# A helical minibinder against Ribonuclease VapC, mutant by mutant

The target is Ribonuclease VapC from Gammaproteobacteria.

Target sequence: MYLLDTNILSEVVRRHPDAGVVRRLGENTSASLFGSAVTRYELRYGAALRDDADDFWARIADQLLPLVTWVPVTQAVAERAGVLAASLRRQGRPCGSLDPLLAATALEAGLILVTRNTRHFEPVPGIAVENWFAAD

Starting design, a 64-residue minibinder: MTIDEIAEEFKEKLEESDDDTAQFVLLNYIAYVRKNKGFSDEEIKELLDMIFDIFFDYIRRKSQ

This is the structural model for those sequences.
Amino acid sequence: MYLLDTNILSEVVRRHPDAGVVRRLGENTSASLFGSAVTRYELRYGAALRDDADDFWARIADQLLPLVTWVPVTQAVAERAGVLAASLRRQGRPCGSLDPLLAATALEAGLILVTRNTRHFEPVPGIAVENWFAAD
Amino acid sequence: MTIDEIAEEFKEKLEESDDDTAQFVLLNYIAYVRKNKGFSDEEIKELLDMIFDIFFDYIRRKSQ
């Protein structure tokens, strides 16, 4: 079962999306595809920056969001993310401000994280990561 | 409807769309295929393969 990063979900709503991402998304049911509330925030933010913000978000909400099971940032995820972020900083491996929350979500729920930035998560102990963009 | 008929319907809907929204037509049909309880797992796989081939042929034509 998979946790989809923002760069995966935003790809399928781009014009001319990557074939690998689209095929993998279509091959999995909504019971197998998860998204963090953090990713939902990022998708809403990206849509809100557009001139057609309300129309674009309406399409996403109607046609993309139902393909995925959405999970909250729980207290356990937040606390684990804090520990993870501190550990990465001590190792001299700075990360994006939201990446520890995404990684902690994947670890707490036992999900495979799907992202284009696989090397960004390599230092995270116990995480399983895939890139659906590969070779396409 | 048969998988061939659904694929043809998708092709027609895709040709009626504009290039800015074609990806949403695709997502709608992915959702439809996943919800359909009248098809075997093999039929679902075949239909999705047809839908993807039709979509990426459309994208290729629009890119030229």

The structures and the changes in binding described here are all computed predictions, not measurements.

## Gln23 and Leu27 on helix 2

The first mutant is Gln23Arg/Asp53Asn. In the starting design, the binder's Gln23 hydrogen-bonds to the backbone of the target's Val13 and lies against Val13 and Arg14. Asp53, on helix 3, forms a salt bridge with the target's Arg23. In the Gln23Arg/Asp53Asn variant, recognition of the target is predicted to be much poorer. The model no longer places the binder with confidence, so no new contacts can be read. A plausible reason is charge: one substitution brings a positive group near Arg14, and the other removes the negative partner of Arg23. The pair does not show which matters more. The starting design remains the incumbent.

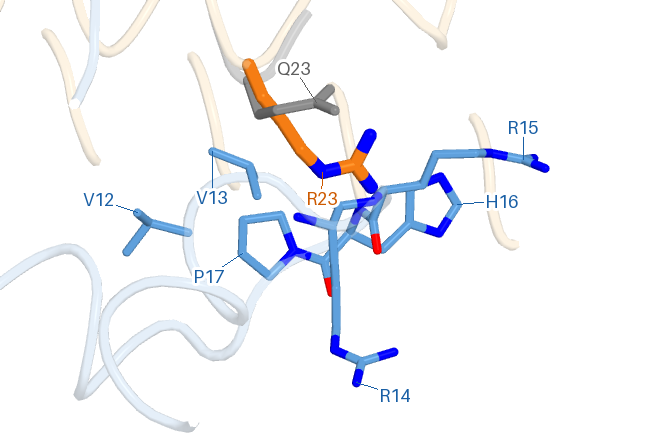
Gln23Arg laid onto the earlier design's pose, with the old side chain in gray, the new one in orange and target residues including Val13, Arg14 and Arg15 in blue. The close-ups each come from a single predicted structure, whose polar contacts are dashed; the description keeps to bonds found in a majority of the models.

The next mutant, Leu27Pro, changes a helix 2 residue that sits among the target's Val12, Gln63, Leu64 and Leu67. The Leu27Pro variant's affinity for the target is estimated to be far lower than that of the incumbent, which is kept. The binding pose is lost. Proline disfavors the middle of a helix, so the substitution probably disturbs helix 2 itself as well as trimming a greasy contact.

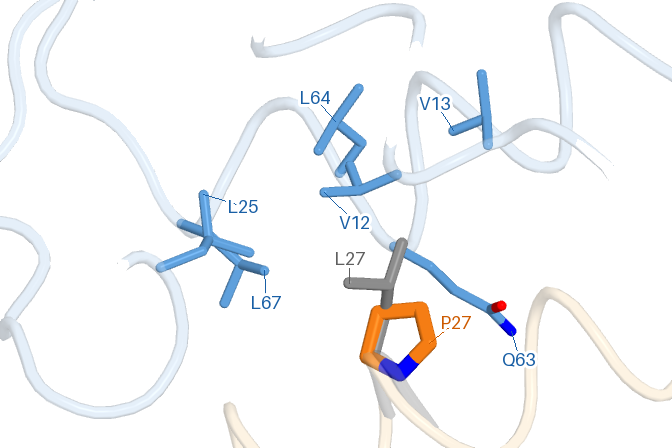
Leu27Pro laid onto the earlier design's pose, with target residues including Val12, Gln63, Leu64 and Leu67.

Change: Gln23Leu, alone. The residue replaced is the glutamine that bonds to Val13's backbone. Predicted effect on the binder's hold on the target: far looser, and the incumbent is unchanged. No reliable arrangement emerges for the variant. Leucine is similar in size but cannot hydrogen-bond through its side chain, so the lost polar contact is the likely cause.

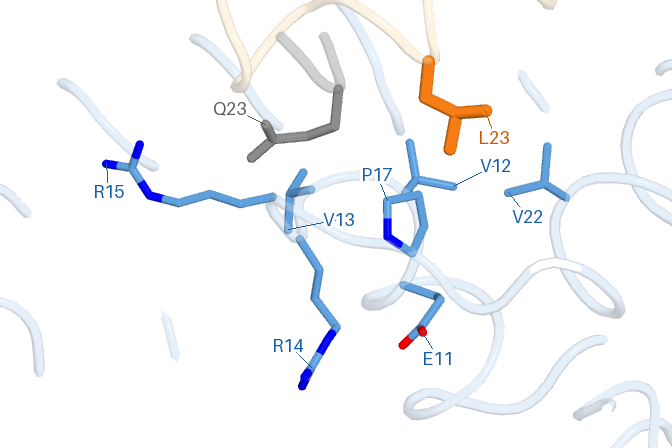
Gln23Leu, with target residues including Val12, Val13, Arg14 and Arg15.

## Phe52 on helix 3

Phe52Trp alters a helix 3 residue that rests on the target's Val22, Arg23 and Gly26. In the Phe52Trp variant, recognition of the target is predicted to be much poorer, and Phe52 stays. The model gives no dependable contacts for the tryptophan. Its larger ring system may simply be too big for the space beside these residues.

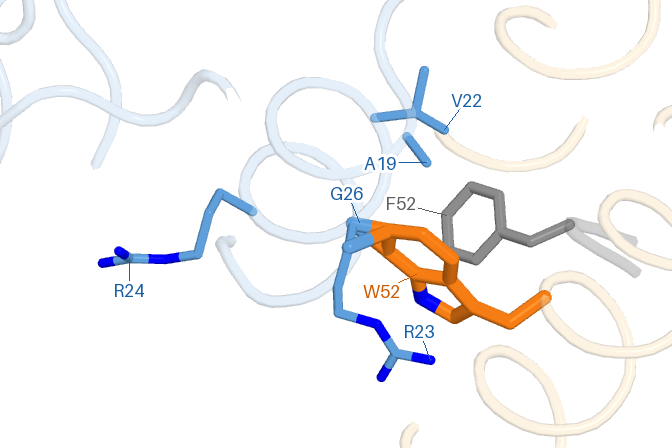
Phe52Trp, with target residues including Ala19, Val22, Arg23 and Gly26.

## Thr21, at the start of helix 2, and its neighbors

Thr21Phe/Gln23Leu joins a loop substitution to one already seen. The binder's Thr21 makes only slight contact with the target's Arg59, while Gln23 holds Val13's backbone. The double variant's affinity for the target is estimated to be far lower than that of the incumbent, which carries on unaltered. Its pose is uncertain. Gln23Leu alone is enough to account for a loss of this kind, so the mutant says little about phenylalanine at position 21.

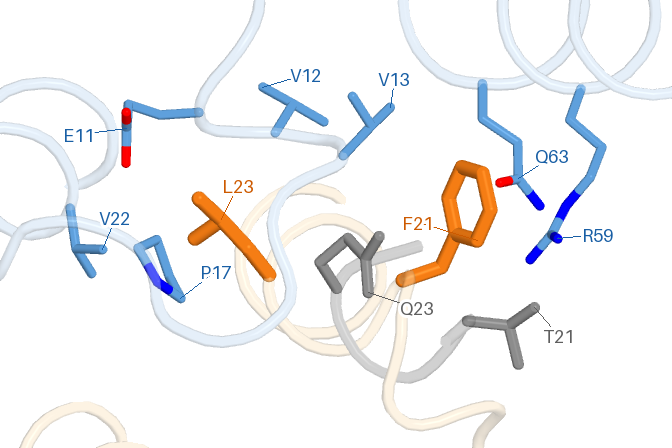
Thr21Phe and Gln23Leu, with target residues including Val12, Val13, Val22 and Arg59.

Change: Thr21Phe/Phe24Ile. Thr21 is again the residue near Arg59, and Phe24 is an aromatic on helix 2 that nestles among the target's Val13, Phe56, Arg59, Ile60 and Gln63. Predicted effect on the binder's hold on the target: far looser, so neither substitution is kept. The variant has no trustworthy pose. Isoleucine is smaller than phenylalanine and has no ring, which may leave that hydrophobic site poorly filled, though Thr21Phe could also contribute.

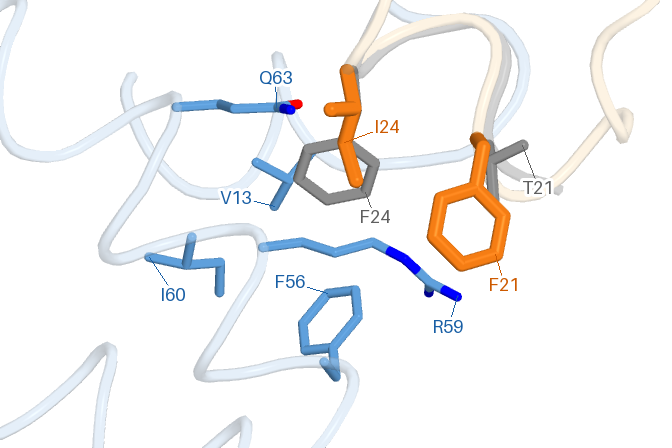
Thr21Phe and Phe24Ile laid onto the earlier design's pose, with target residues including Val13, Phe56, Arg59 and Ile60.

Thr21Phe/Ala31Glu pairs the same loop substitution with one further along helix 2, where Ala31 just reaches the target's Leu67. In this variant, recognition of the target is predicted to be much poorer, and the incumbent holds. Once more the binder cannot be placed with confidence. A charged glutamate next to a hydrophobic leucine is an unfavorable match, but the contribution of Thr21Phe cannot be separated from it.

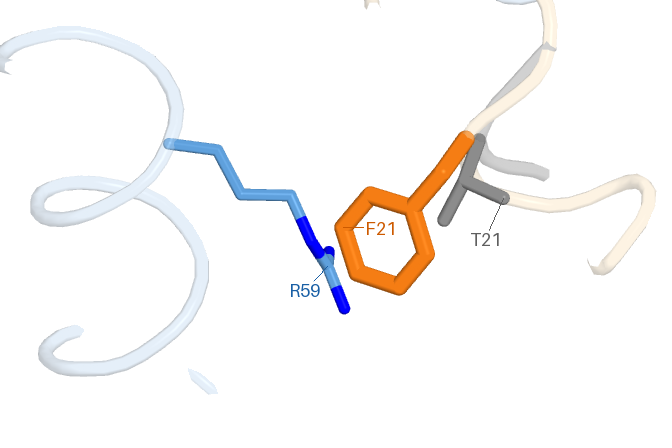
Thr21Phe laid onto the earlier design's pose, with the target's Arg59.

## The edge near Arg14, Arg15 and His16

Gln23Leu/Ile59Leu combines the helix 2 substitution with one on helix 3, where the binder's Ile59 lies against the target's His16. The variant's affinity for the target is estimated to be far lower than that of the incumbent, which is retained. No contacts can be assigned. The loss of the polar bond to Val13 probably suffices to explain this, so whether leucine suits position 59 stays open.

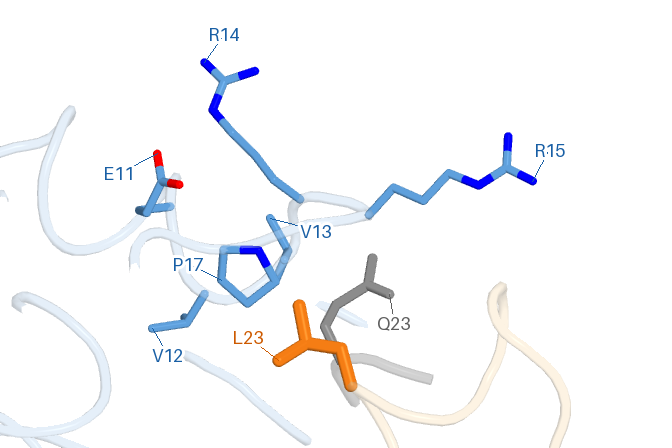
Gln23Leu, with target residues including Val12, Val13, Arg14 and Arg15.

Change: Asp19Glu/Phe24Leu. The binder's Asp19, in the loop before helix 2, forms a salt bridge with the target's Arg15 and a hydrogen bond to His16; Phe24 fills the site around Phe56 and Ile60. Predicted effect on the binder's hold on the target: far looser, and both original residues stay. The pose is not resolved. Glutamate keeps the negative charge, whereas leucine gives up the aromatic ring, so the change at position 24 is the likelier culprit, though this pair cannot prove it.

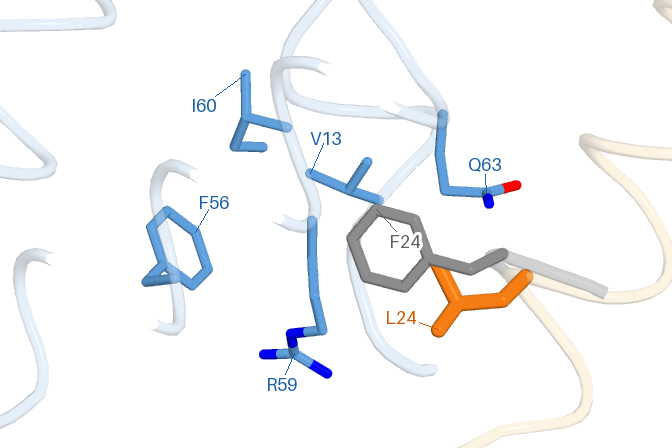
Phe24Leu, with target residues Val13, Phe56, Arg59, Ile60 and Gln63.

## Position 34 and the target's residues 25 to 29

Arg34Gln changes a helix 2 residue that hydrogen-bonds to the backbones of the target's Leu25, Asn28 and Leu67 and lies against Thr29. In the Arg34Gln variant, recognition of the target is predicted to be better, and it becomes the new incumbent. Gln34 bonds to the backbones of Gly26 and Asn28. That is fewer contacts than arginine made, so the contact list does not explain the gain. One possibility is that a shorter, uncharged side chain suits these backbone groups at less cost.

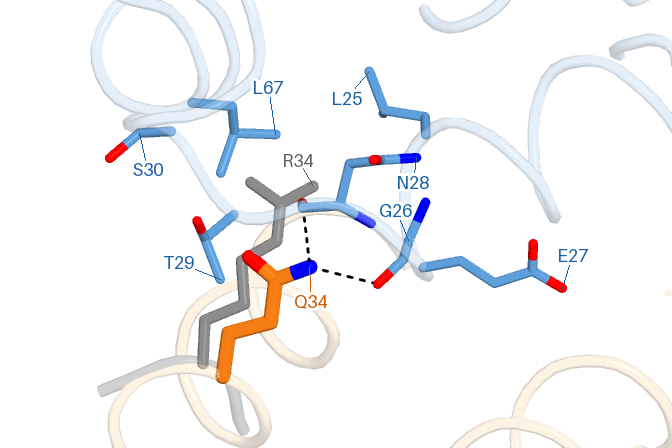
Arg34Gln, with target residues including Leu25, Gly26, Asn28 and Thr29.

## Positions 19, 28 and 23

Asp19Gln/Asn28Arg starts from the design carrying Gln34. There, Asp19 forms a salt bridge with the target's Arg15, and Asn28, on helix 2, has no steady contact. The double variant's affinity for the target is estimated to be higher than that of the incumbent, and both substitutions are carried forward. Gln19 now grazes Arg15, Arg28 lies against the target's Gln63, and the binder's Asp20 settles against Arg15. Perhaps Asp20 supplies enough negative charge for Arg15 by itself; the separate shares of the two substitutions are unknown.

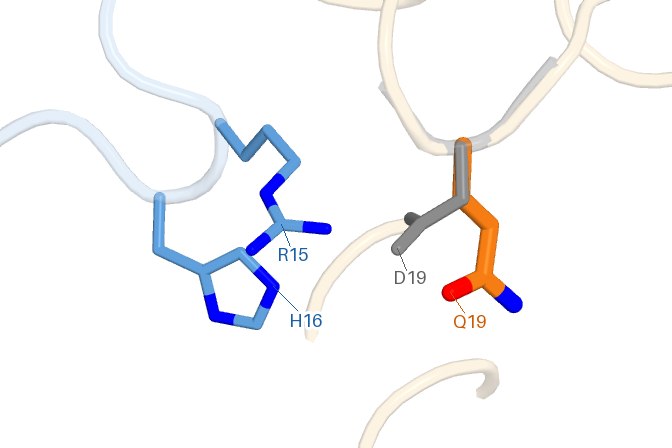
Asp19Gln, with target residues Arg15 and His16.

Change: Gln23Leu, now in the background of Gln19, Arg28 and Gln34. Gln23 still bonds to Val13's backbone and touches Arg14. Predicted effect on the binder's hold on the target: far looser, so Gln23 remains. The model again offers no firm pose. The new surroundings do not appear to compensate for the missing polar group.

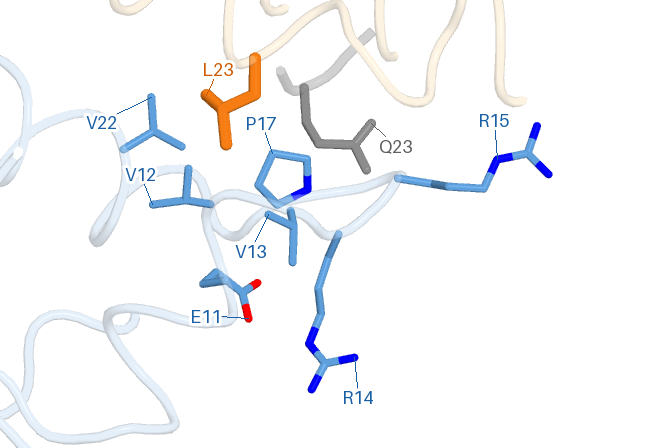
Gln23Leu, with target residues including Val12, Val13, Arg14 and Val22.

## Positions 31 and 52

Ala31Ile/Phe52Met touches two helices. Ala31 has slight contact with the target's Leu67, and Phe52 rests on Val22, Arg23 and Gly26. In the Ala31Ile/Phe52Met variant, recognition of the target is predicted to be better, and both substitutions join the incumbent. Ile31 reaches Gln63, Pro66 and Leu67; Met52 meets Ala19, Val22 and Arg23. The binder's Ile30 also gains Leu25 and Leu67, while Arg28 lets go of Gln63. Added hydrophobic surface at position 31 and a slimmer, flexible side chain at 52 may both help, but they are not tested apart.

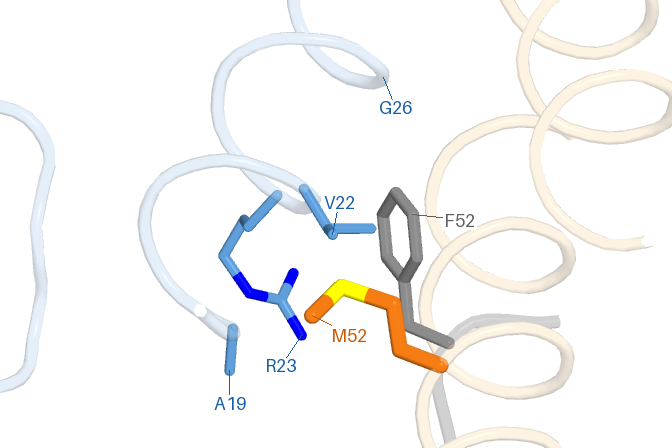
Phe52Met, with target residues Ala19, Val22, Arg23 and Gly26.

## Helix 2, from position 23 to position 34

Gln23Leu/Gln34Arg affects both ends of the helix 2 contact. Gln23 holds Val13's backbone; Gln34 now bonds to the backbones of Leu25, Asn28 and Leu67 and lies against Thr29, Ser30 and Leu67. The variant's affinity for the target is estimated to be far lower than that of the incumbent, which is kept. The pose is lost. Gln23Leu probably accounts for much of this, and the pair leaves the effect of arginine at 34 unresolved.

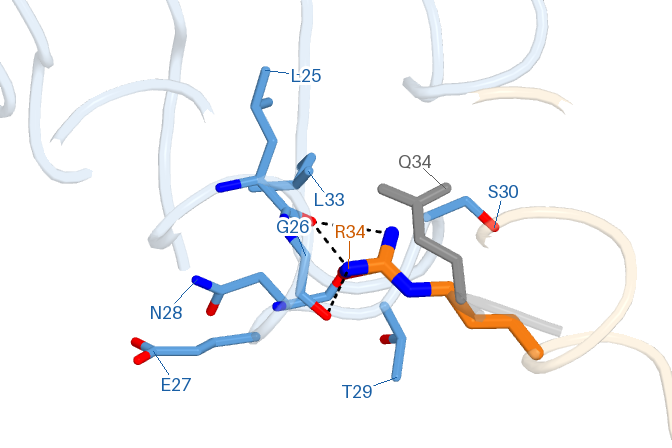
Gln34Arg, with target residues including Leu25, Gly26, Asn28 and Thr29.

Change: Gln23Leu, by itself, with Ile31 and Met52 in place. The residue at stake is still the one bonded to Val13's backbone. Predicted effect on the binder's hold on the target: far looser, and the glutamine stays. No confident placement results. The extra hydrophobic contact elsewhere evidently does not stand in for this hydrogen bond, if that bond is indeed what matters.

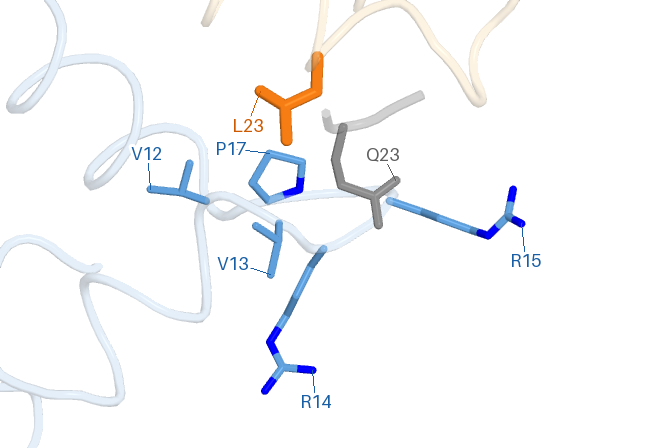
Gln23Leu, with target residues Val12, Val13, Arg14, Arg15 and Pro17.

Phe24Tyr/Leu27Glu alters two neighbors in the hydrophobic part of helix 2. Phe24 sits among Val13, Phe56, Arg59, Ile60 and Gln63, and Leu27 among Val12, Gln63 and Leu64. In this variant, recognition of the target is predicted to be much poorer, and neither substitution is adopted. The binder has no reliable pose. Glutamate's charge is a poor match for Val12 and Leu64; tyrosine keeps the ring but adds a polar hydroxyl, and its share is unclear.

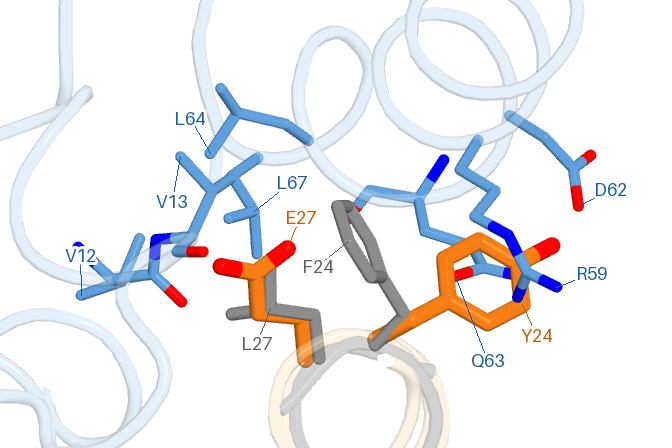
Phe24Tyr and Leu27Glu laid onto the earlier design's pose, with target residues including Val12, Val13, Arg59 and Leu64.

Gln34Arg, alone, restores the starting residue at a position where glutamine bonds to the backbones of Leu25, Asn28 and Leu67. The Gln34Arg variant's affinity for the target is estimated to be far lower than that of the incumbent, so Gln34 stays. Here the model does show contacts: Arg34 keeps all three backbone bonds but loses Ser30, while Ile30 loses Leu25 and Leu67 and the binder's Leu48 loses Glu27. The larger, charged side chain may disturb the packing around it, though these modest shifts hardly explain so large a drop.

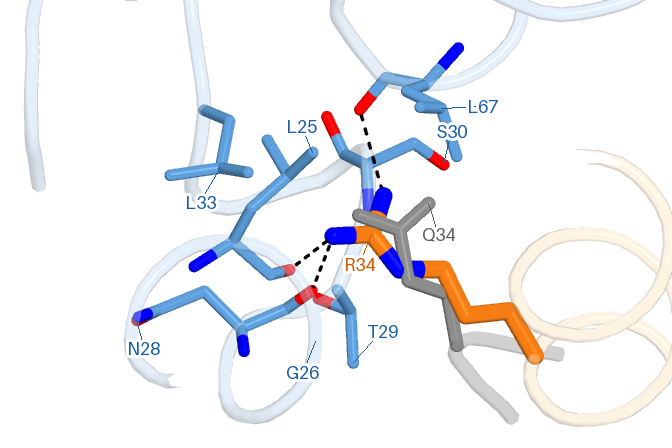
Gln34Arg, with target residues including Leu25, Asn28, Thr29 and Leu67.

## The final design

The best design is the one carrying Asp19Gln, Asn28Arg, Ala31Ile, Arg34Gln and Phe52Met. It is predicted to bind far better than the starting design.

Final design: MTIDEIAEEFKEKLEESDQDTAQFVLLRYIIYVQKNKGFSDEEIKELLDMIMDIFFDYIRRKSQ

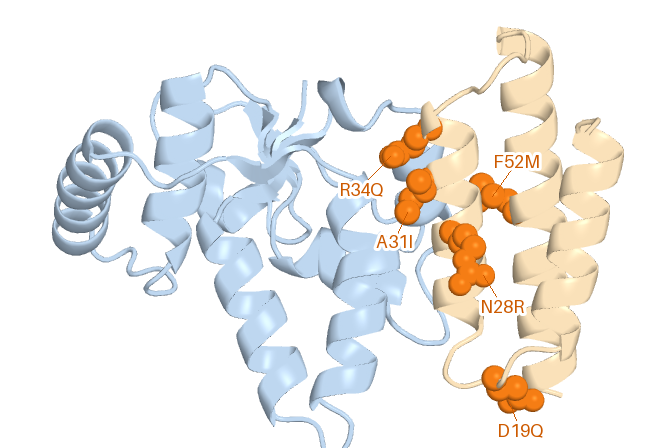
The whole final complex, with the target in pale blue, the binder in pale orange and the side chains that differ from the start as orange spheres.

## What this target wants from a binder

The predictions favor a hydrophobic helix 2 with polar residues at chosen points. Position 23 needs a side chain that can hydrogen-bond to Val13's backbone: leucine fails there alone in three backgrounds, and arginine fails alongside another change. Position 34 favors glutamine over arginine, tested in both directions.

Between them, position 24 appears to want phenylalanine, since isoleucine, leucine and tyrosine all accompany losses, though never alone. Position 27 wants leucine facing Val12 and Leu64; proline is clearly disfavored, and glutamate is suspect. Position 31 seems to suit isoleucine against Pro66 and Leu67, and a charge there looks unwise.

On helix 3, position 52 does poorly with tryptophan and appears to accept methionine. An acid facing the target's Arg23 also looks useful: Asp53 fills that role at the start and Asp49 in the final model. In the loop, Asp20 pairs with Arg15, which may be why position 19 can do without its charge. Phenylalanine at 21 and leucine at 59 appear only in losing combinations, so they remain unjudged.